# Side-chain swaps in a minibinder for a CopG family regulator

The target is a CopG family transcriptional regulator from Acidobacteriota, or possibly one domain of it. Its binding site is mostly helical, with hydrophobic and aromatic side chains interspersed with charged ones, many of them acidic.

Target sequence: MERDNLMHGARTALNTNSDTRAWAEEYLKAKTREEMPDLSDEDFEKHWKYHKPEIMHADAAEAMQAYRDRQK

Starting minibinder, 77 residues: MSEEKKRLIRRFKEAAKRQEEKLLRKTDDPITIRFYRYFAREFLKNVLESAEGSVDELEEYVNMLARAADRFVSSVP

Predicted starting complex, target first:
Amino acid sequence: MERDNLMHGARTALNTNSDTRAWAEEYLKAKTREEMPDLSDEDFEKHWKYHKPEIMHADAAEAMQAYRDRQK
Amino acid sequence: MSEEKKRLIRRFKEAAKRQEEKLLRKTDDPITIRFYRYFAREFLKNVLESAEGSVDELEEYVNMLARAADRFVSSVP
């Protein structure tokens, strides 16, 4: 059950806590920015805004794990 | 890893590749293509981490992520 529910639990936590969601968005944005360092800020921001919902969906579990690790 | 889980992971990889092929037919924009490839790589990583759970939960996760890949590619003009 622990691993099986990580995505569901992570998405629930992000949907119910705005401070946690804001932190996760910043975390995932920074992670994605590092992956594409050669893009201009303008191009990166346009594409991030457009694709953010799907990236947040895909990486919710990782974002929540990073959030919990920061609290320690 | 069970044979059923291996089949589910293969099904996701094939779905993601079909969506990449559709994307390449829809656009020549290298930035959009790079975002998709990053997205698909992150999805696969999460699918592999989810394989530690039950087969039924993995199947639901694989289907959910395959639908997310479809939404990504469908949204590209």

Every structure and outcome here comes from computation, with nothing measured. Each variant is compared with the parent sequence, the best design up to that point, and all swaps are in the binder.

## 1. p.Lys45Arg and p.Glu49Lys

On helix 2, Lys45 forms a salt bridge with target Glu62 near target Lys31, while Glu49 has no consistent partner. The modelled interaction is essentially unchanged, so the parent sequence stays. Arg45 keeps the same attraction and repulsion, and Lys49 finds no lasting contact, which probably explains the tie.

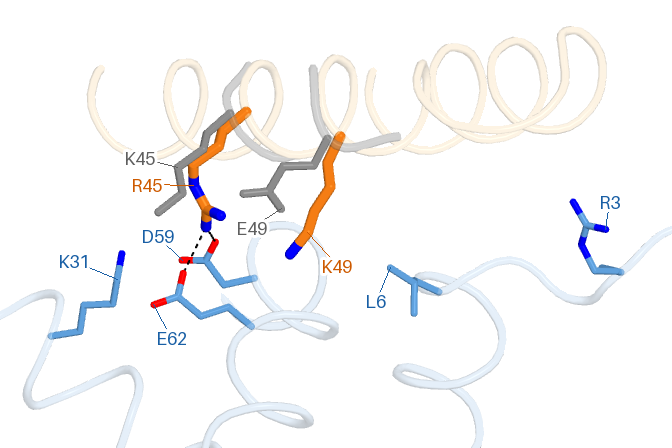
The p.Lys45Arg and p.Glu49Lys swaps, old side chains gray and new ones orange, with target Arg3, Leu6, Lys31, Asp59 and Glu62 in blue. These views use one predicted model apiece and draw its polar contacts as dashes; only those that persist from model to model count as bonds in the text.

## 2. p.Glu42Gln

Glu42, on helix 2, pairs with target Lys31 but also lies near the target's acidic Asp59 and Glu62. The modelled interface holds level, and the swap is dropped. Gln42 only brushes target Lys31 and Asp59, so lost attraction and relieved repulsion may cancel.

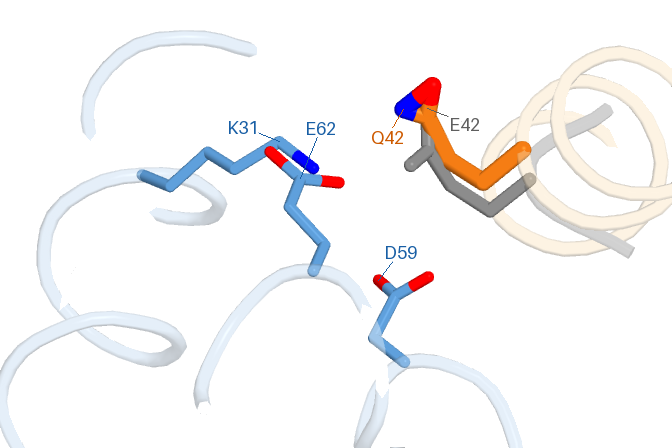
The p.Glu42Gln swap beside target Lys31, Asp59 and Glu62.

## 3. p.Glu42His

Histidine now replaces the same glutamate, the partner of target Lys31. The modelled interaction gets weaker. His42 hydrogen-bonds to target Glu62, and binder Phe39 trades target Glu54 for Thr32. Since glutamine loses the salt bridge harmlessly, the ring's shape is the likelier problem.

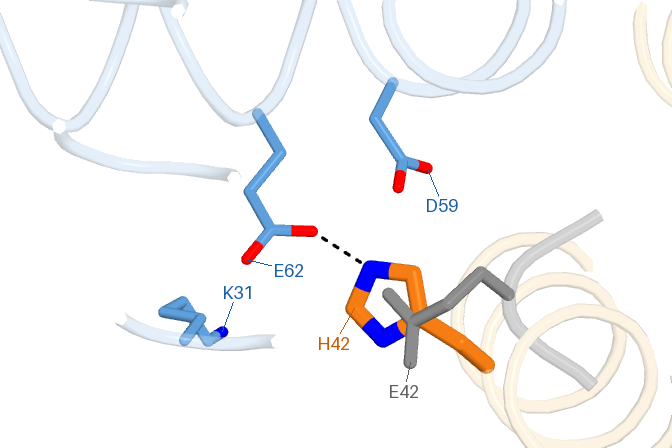
Target Lys31, Asp59 and Glu62 around p.Glu42His.

## 4. p.Arg41Val and p.Met64Gln

Arg41 on helix 2 makes a salt bridge to target Glu35, and Met64 on helix 3 rests against target Met7. The modelled interface deteriorates sharply, leaving no reliable binding geometry. Losing the salt bridge may contribute, but the two swaps cannot be separated.

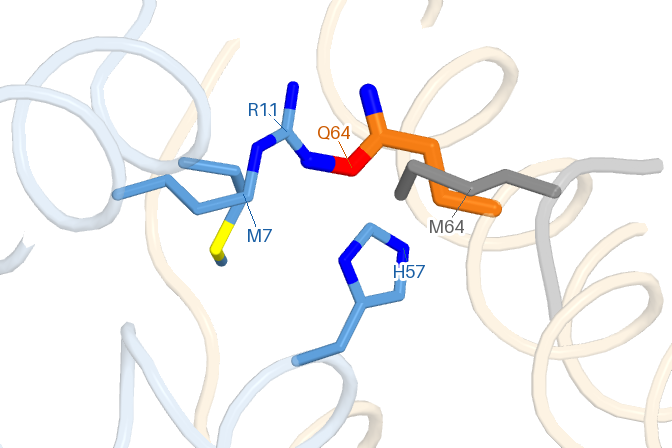
The p.Met64Gln swap with target Met7, Arg11 and His57.

## 5. p.Tyr38Leu

Tyr38, on helix 2, lies across target Thr32, Glu35 and Met36. With leucine, the modelled interaction gets weaker, and the binder cannot be placed with confidence. Hydrophobicity alone seems a poor substitute for the broad tyrosine ring.

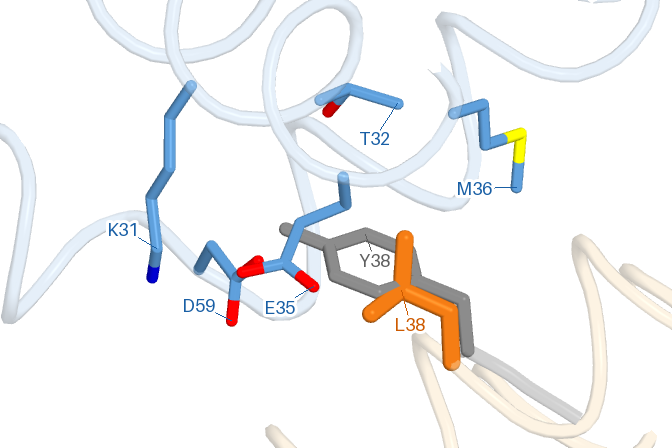
The p.Tyr38Leu swap near target Thr32, Glu35 and Met36.

## 6. p.Met64Asp

This variant puts an acid in place of Met64, the neighbour of target Met7. The modelled interface improves, giving a new parent sequence. Asp64 forms a salt bridge with target Arg11 and a hydrogen bond with target His57, which binder Phe43 now also touches. A carboxylate apparently uses polar partners that methionine cannot.

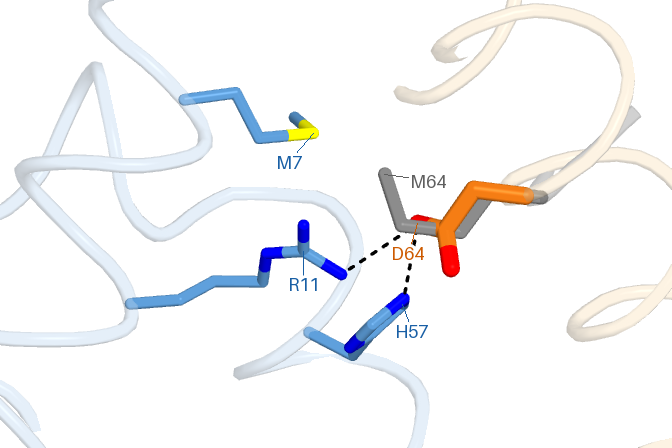
Target Met7, Arg11 and His57 around p.Met64Asp.

## 7. p.Tyr61Ile

On helix 3, Tyr61 leans on target Asn5 and Met7, hydrogen-bonding to Asn5 and the target backbone at Leu6 and Met7. The swap makes the modelled interaction weaker. Ile61 keeps only the Met7 packing. Binder Phe39, Phe43 and Phe72 also lose contacts, although Leu65 reaches target Ala58. A wholly nonpolar side chain may suit this partly polar spot poorly.

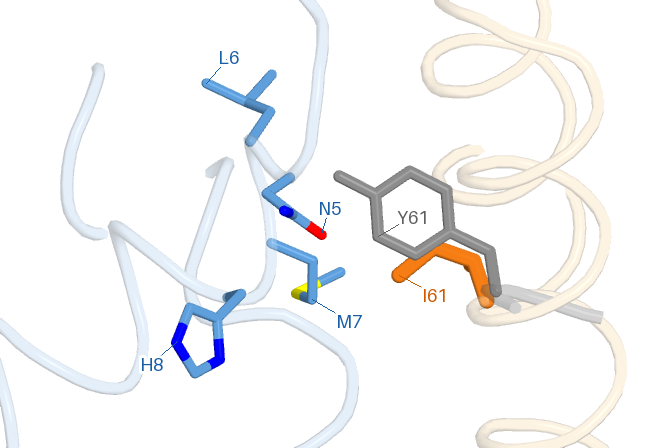
The p.Tyr61Ile swap with target Asn5, Leu6, Met7 and His8.

## 8. p.Phe43Ala and p.Asn46Ser

On helix 2, Phe43 contacts target His57 and Ala58, and Asn46 hydrogen-bonds to that alanine's backbone. The modelled interaction gets stronger, and both swaps are kept. Ser46 preserves the bond, Ala43 grazes Ala58, and binder Leu65 settles against both target residues, though Lys45 loses its salt bridge. Smaller side chains may let helix 3 sit closer, but neither swap earns credit alone.

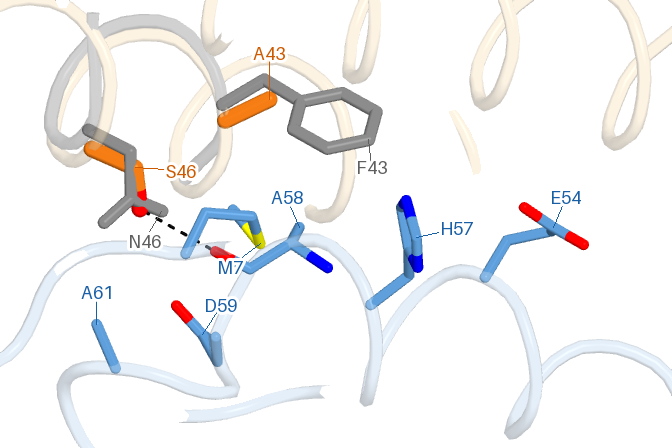
The p.Phe43Ala and p.Asn46Ser swaps near target His57, Ala58 and Asp59.

## 9. p.Ala43Val and p.Pro77Leu

Ala43 makes only glancing contact with target Ala58, as the binder's terminal Pro77 does with target Tyr50. The modelled interface deteriorates badly, with no dependable pose. Valine may crowd a tight space, or leucine may disturb the tail.

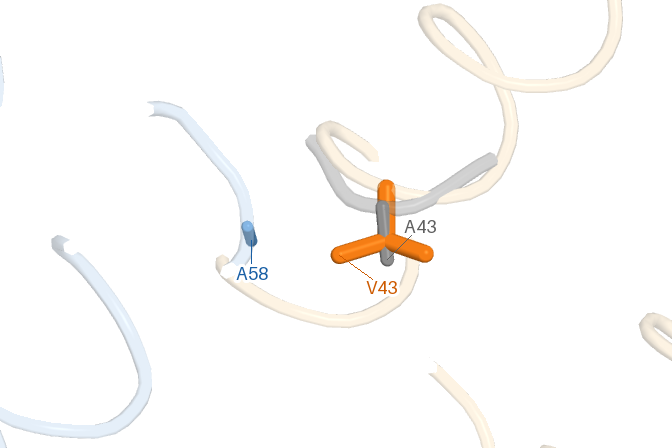
The p.Ala43Val swap laid onto the parent's pose, beside target Ala58.

## 10. p.Tyr61Thr and p.Ala68Val

Tyr61 now rests on target Met7, while Ala68, further along helix 3, hardly reaches target Glu54 and His57. The modelled interface improves, and the pair joins the parent sequence. Val68 fits against Glu54 and His57, Thr61 only skims Met7, and binder Arg71 stops packing against Glu54. These contacts alone do not reveal which swap matters.

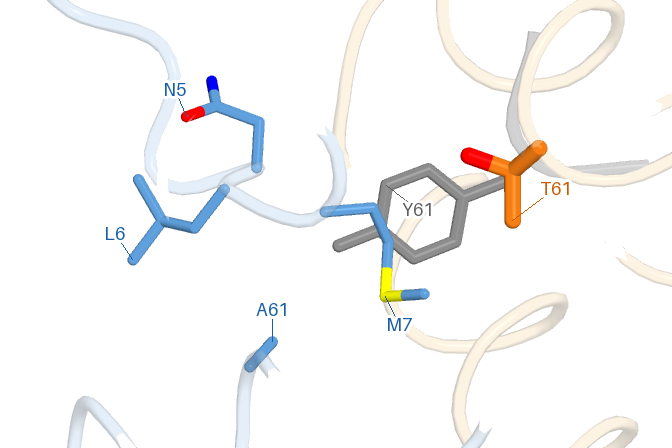
The p.Tyr61Thr swap with target Asn5, Leu6, Met7 and Ala61.

## 11. p.Val68Ala

Val68, which contacts target Glu54 and His57, returns to alanine. The modelled interaction stays about the same, and the parent sequence retains valine. Ala68 makes little contact, but binder Arg71 again leans on Glu54, perhaps compensating. This points to p.Tyr61Thr as the main source of the previous gain.

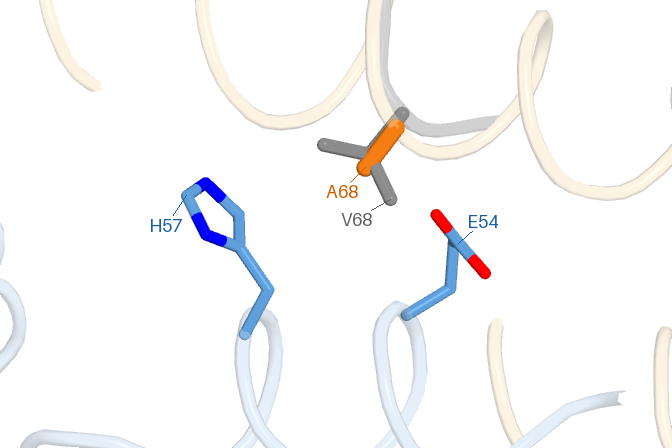
Target Glu54 and His57 beside p.Val68Ala.

## 12. p.Val76Lys

Val76, in the binder's tail, lightly touches target Tyr50. The modelled interface is neither better nor worse, so valine stays. Lys76 lies against target Tyr50 and His51, bonds to the Tyr50 backbone and forms a salt bridge with target Glu54. The added contacts do not explain the tie.

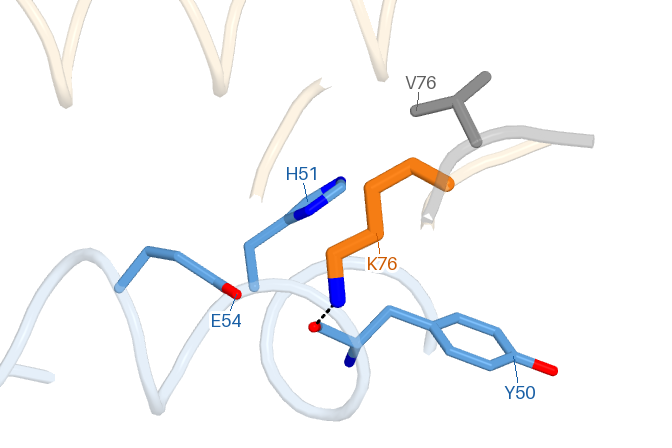
The p.Val76Lys swap with target Tyr50, His51 and Glu54.

## 13. p.Glu42Gln

Glutamine is tried in the updated parent sequence, where Glu42 still pairs with target Lys31 near target Asp59 and Glu62. Again the modelled interaction holds steady, and glutamate remains. Gln42 hydrogen-bonds to Asp59, and binder Lys45 regains its bridge to Glu62, plausibly offsetting the lost pairing.

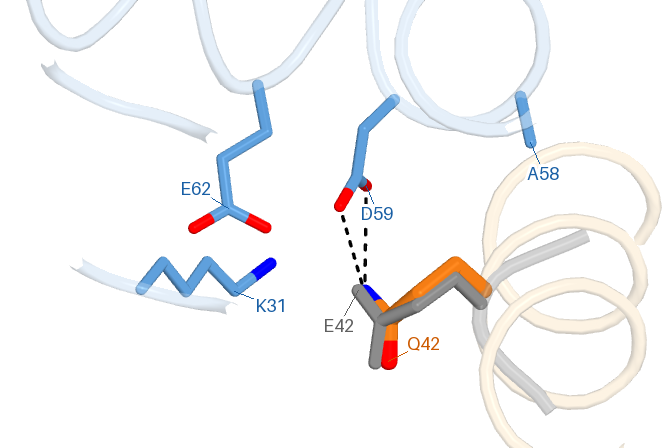
The p.Glu42Gln swap among target Lys31, Ala58, Asp59 and Glu62.

## 14. p.Tyr38Glu and p.Glu42Gly

Tyr38 covers target Thr32, Glu35, Met36 and Ile55, and Glu42 bridges to target Lys31. The modelled interaction gets much weaker, and no trustworthy pose emerges. An acid probably suits the ring's site poorly, and glycine may loosen helix 2, but their shares are unknown.

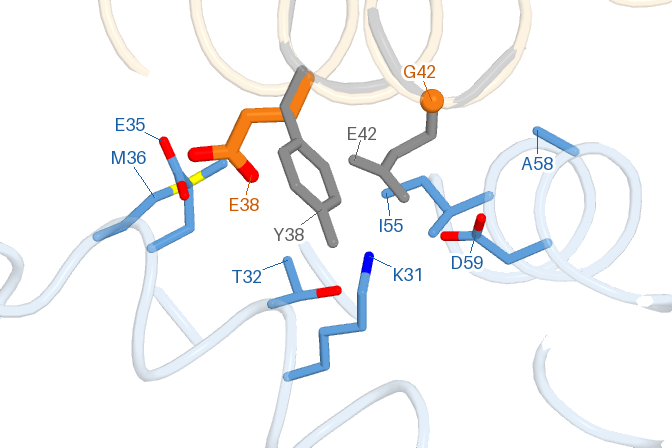
The p.Tyr38Glu and p.Glu42Gly swaps laid onto the parent's pose, near target Lys31, Thr32, Glu35, Met36 and Ile55.

## 15. p.Tyr38Asp

Here Tyr38 alone changes, over that same target patch. The modelled interface deteriorates severely, leaving the binder's placement uncertain. Aspartate removes the ring and would put negative charge near target Glu35, which may be why it costs more than leucine did.

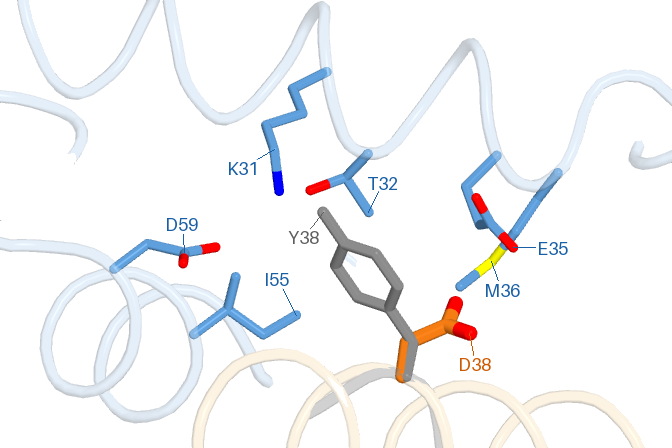
The p.Tyr38Asp swap overlaid on the parent's pose, with target Thr32, Glu35, Met36 and Ile55.

## 16. p.Arg34Phe and p.Leu65Phe

Arg34 on helix 2 touches Met36 and pairs with Asp38 in a target loop, while Leu65 on helix 3 meets target His57 and Ala58. The result is a far weaker modelled interaction, without a credible pose. A lost salt bridge, crowding at position 65, or both could be responsible.

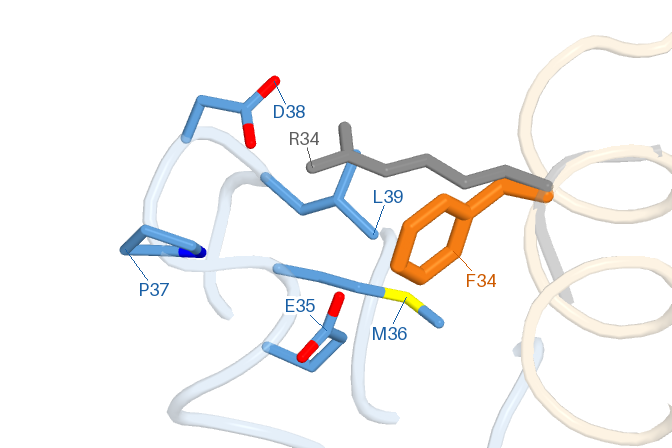
The p.Arg34Phe swap laid onto the parent's pose, beside target Glu35 through Leu39.

## 17. p.Ile31Arg

Ile31, early in helix 2, nestles among target Leu39, Asp43 and His47. With arginine, the modelled interface deteriorates greatly and its geometry becomes unreliable. Despite the nearby acid, this niche seems to prefer a compact hydrophobic group to a long charged one.

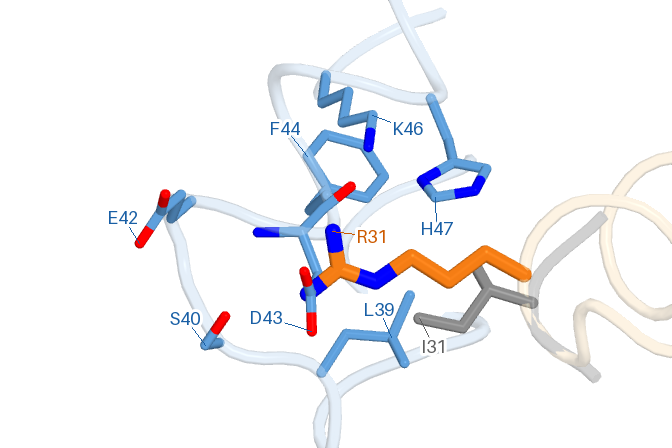
The p.Ile31Arg swap overlaid on the parent's pose, near target Leu39, Asp43 and His47.

## 18. p.Thr61Asn

Thr61 has only marginal contact with target Met7. The modelled interaction gets stronger, and asparagine enters the parent sequence. Asn61 sits against Met7 and hydrogen-bonds to target Arg11. That appears to outweigh losing binder Ser46's bond to target Ala58 and binder Leu65's contact with target His57.

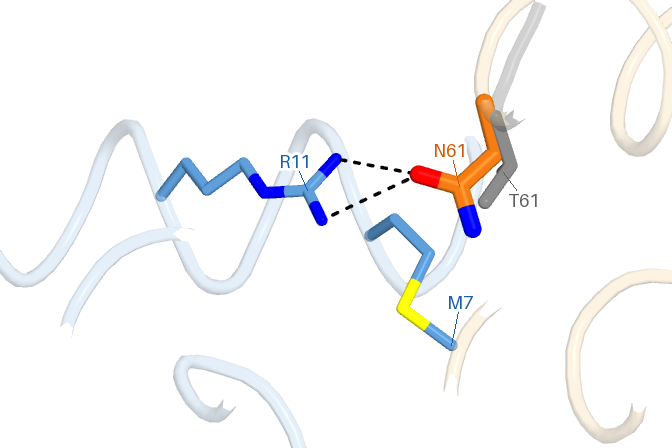
Target Met7 and Arg11 beside p.Thr61Asn.

## 19. p.Leu58Val

Leu58, on helix 3, has no persistent contact with the target. The modelled interface is effectively unchanged, and the swap is not kept. Val58 also stays clear of the target, which probably explains the tie, although binder Arg34 and Glu57 gain hydrogen bonds to the target backbone at Glu35 and Leu6, respectively.

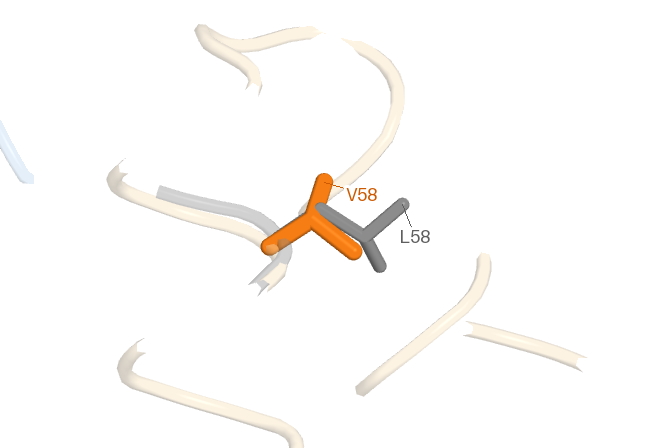
The p.Leu58Val swap, with no target residue close enough to draw.

## What this target wants from a binder

The best design overall is variant 18, which differs from the start by p.Phe43Ala, p.Asn46Ser, p.Tyr61Asn, p.Met64Asp and p.Ala68Val. Its modelled interaction is far stronger than the starting design's, and its interface is confidently predicted.

Final sequence: MSEEKKRLIRRFKEAAKRQEEKLLRKTDDPITIRFYRYFAREALKSVLESAEGSVDELEENVNDLARVADRFVSSVP

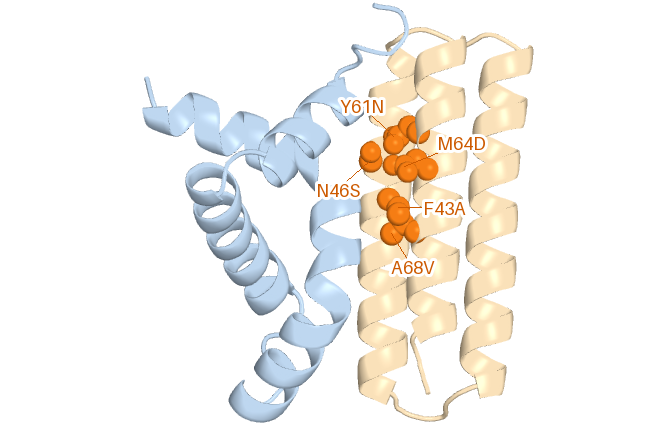
The final complex, with the target pale blue, the binder pale orange and side chains that differ from the start as orange spheres.

On helix 2, the predictions favor a hydrophobic face, with compact Ile31 beside target Leu39 and the Tyr38 ring over target Thr32 and Met36. Binder Phe35 and Phe39, with Phe72 on helix 3, extend the packing, though none is varied here. Arg34 and Arg41 pair with target acids and look worth keeping, but each is only changed alongside another residue.

On helix 3, the predictions favor short polar side chains facing target Arg11, namely asparagine at 61 and aspartate at 64. Near target Ala58 they favor the small Ala43 and Ser46, taken together. Binder position 68 accepts alanine or valine, position 42 accepts glutamate or glutamine, and extra contacts from Lys76 bring no predicted gain.

The predictions argue against arginine at 31, leucine or an acid at 38, histidine at 42 and isoleucine at 61. Added bulk at 43 or 65 is also suspect, though that evidence comes only from paired swaps.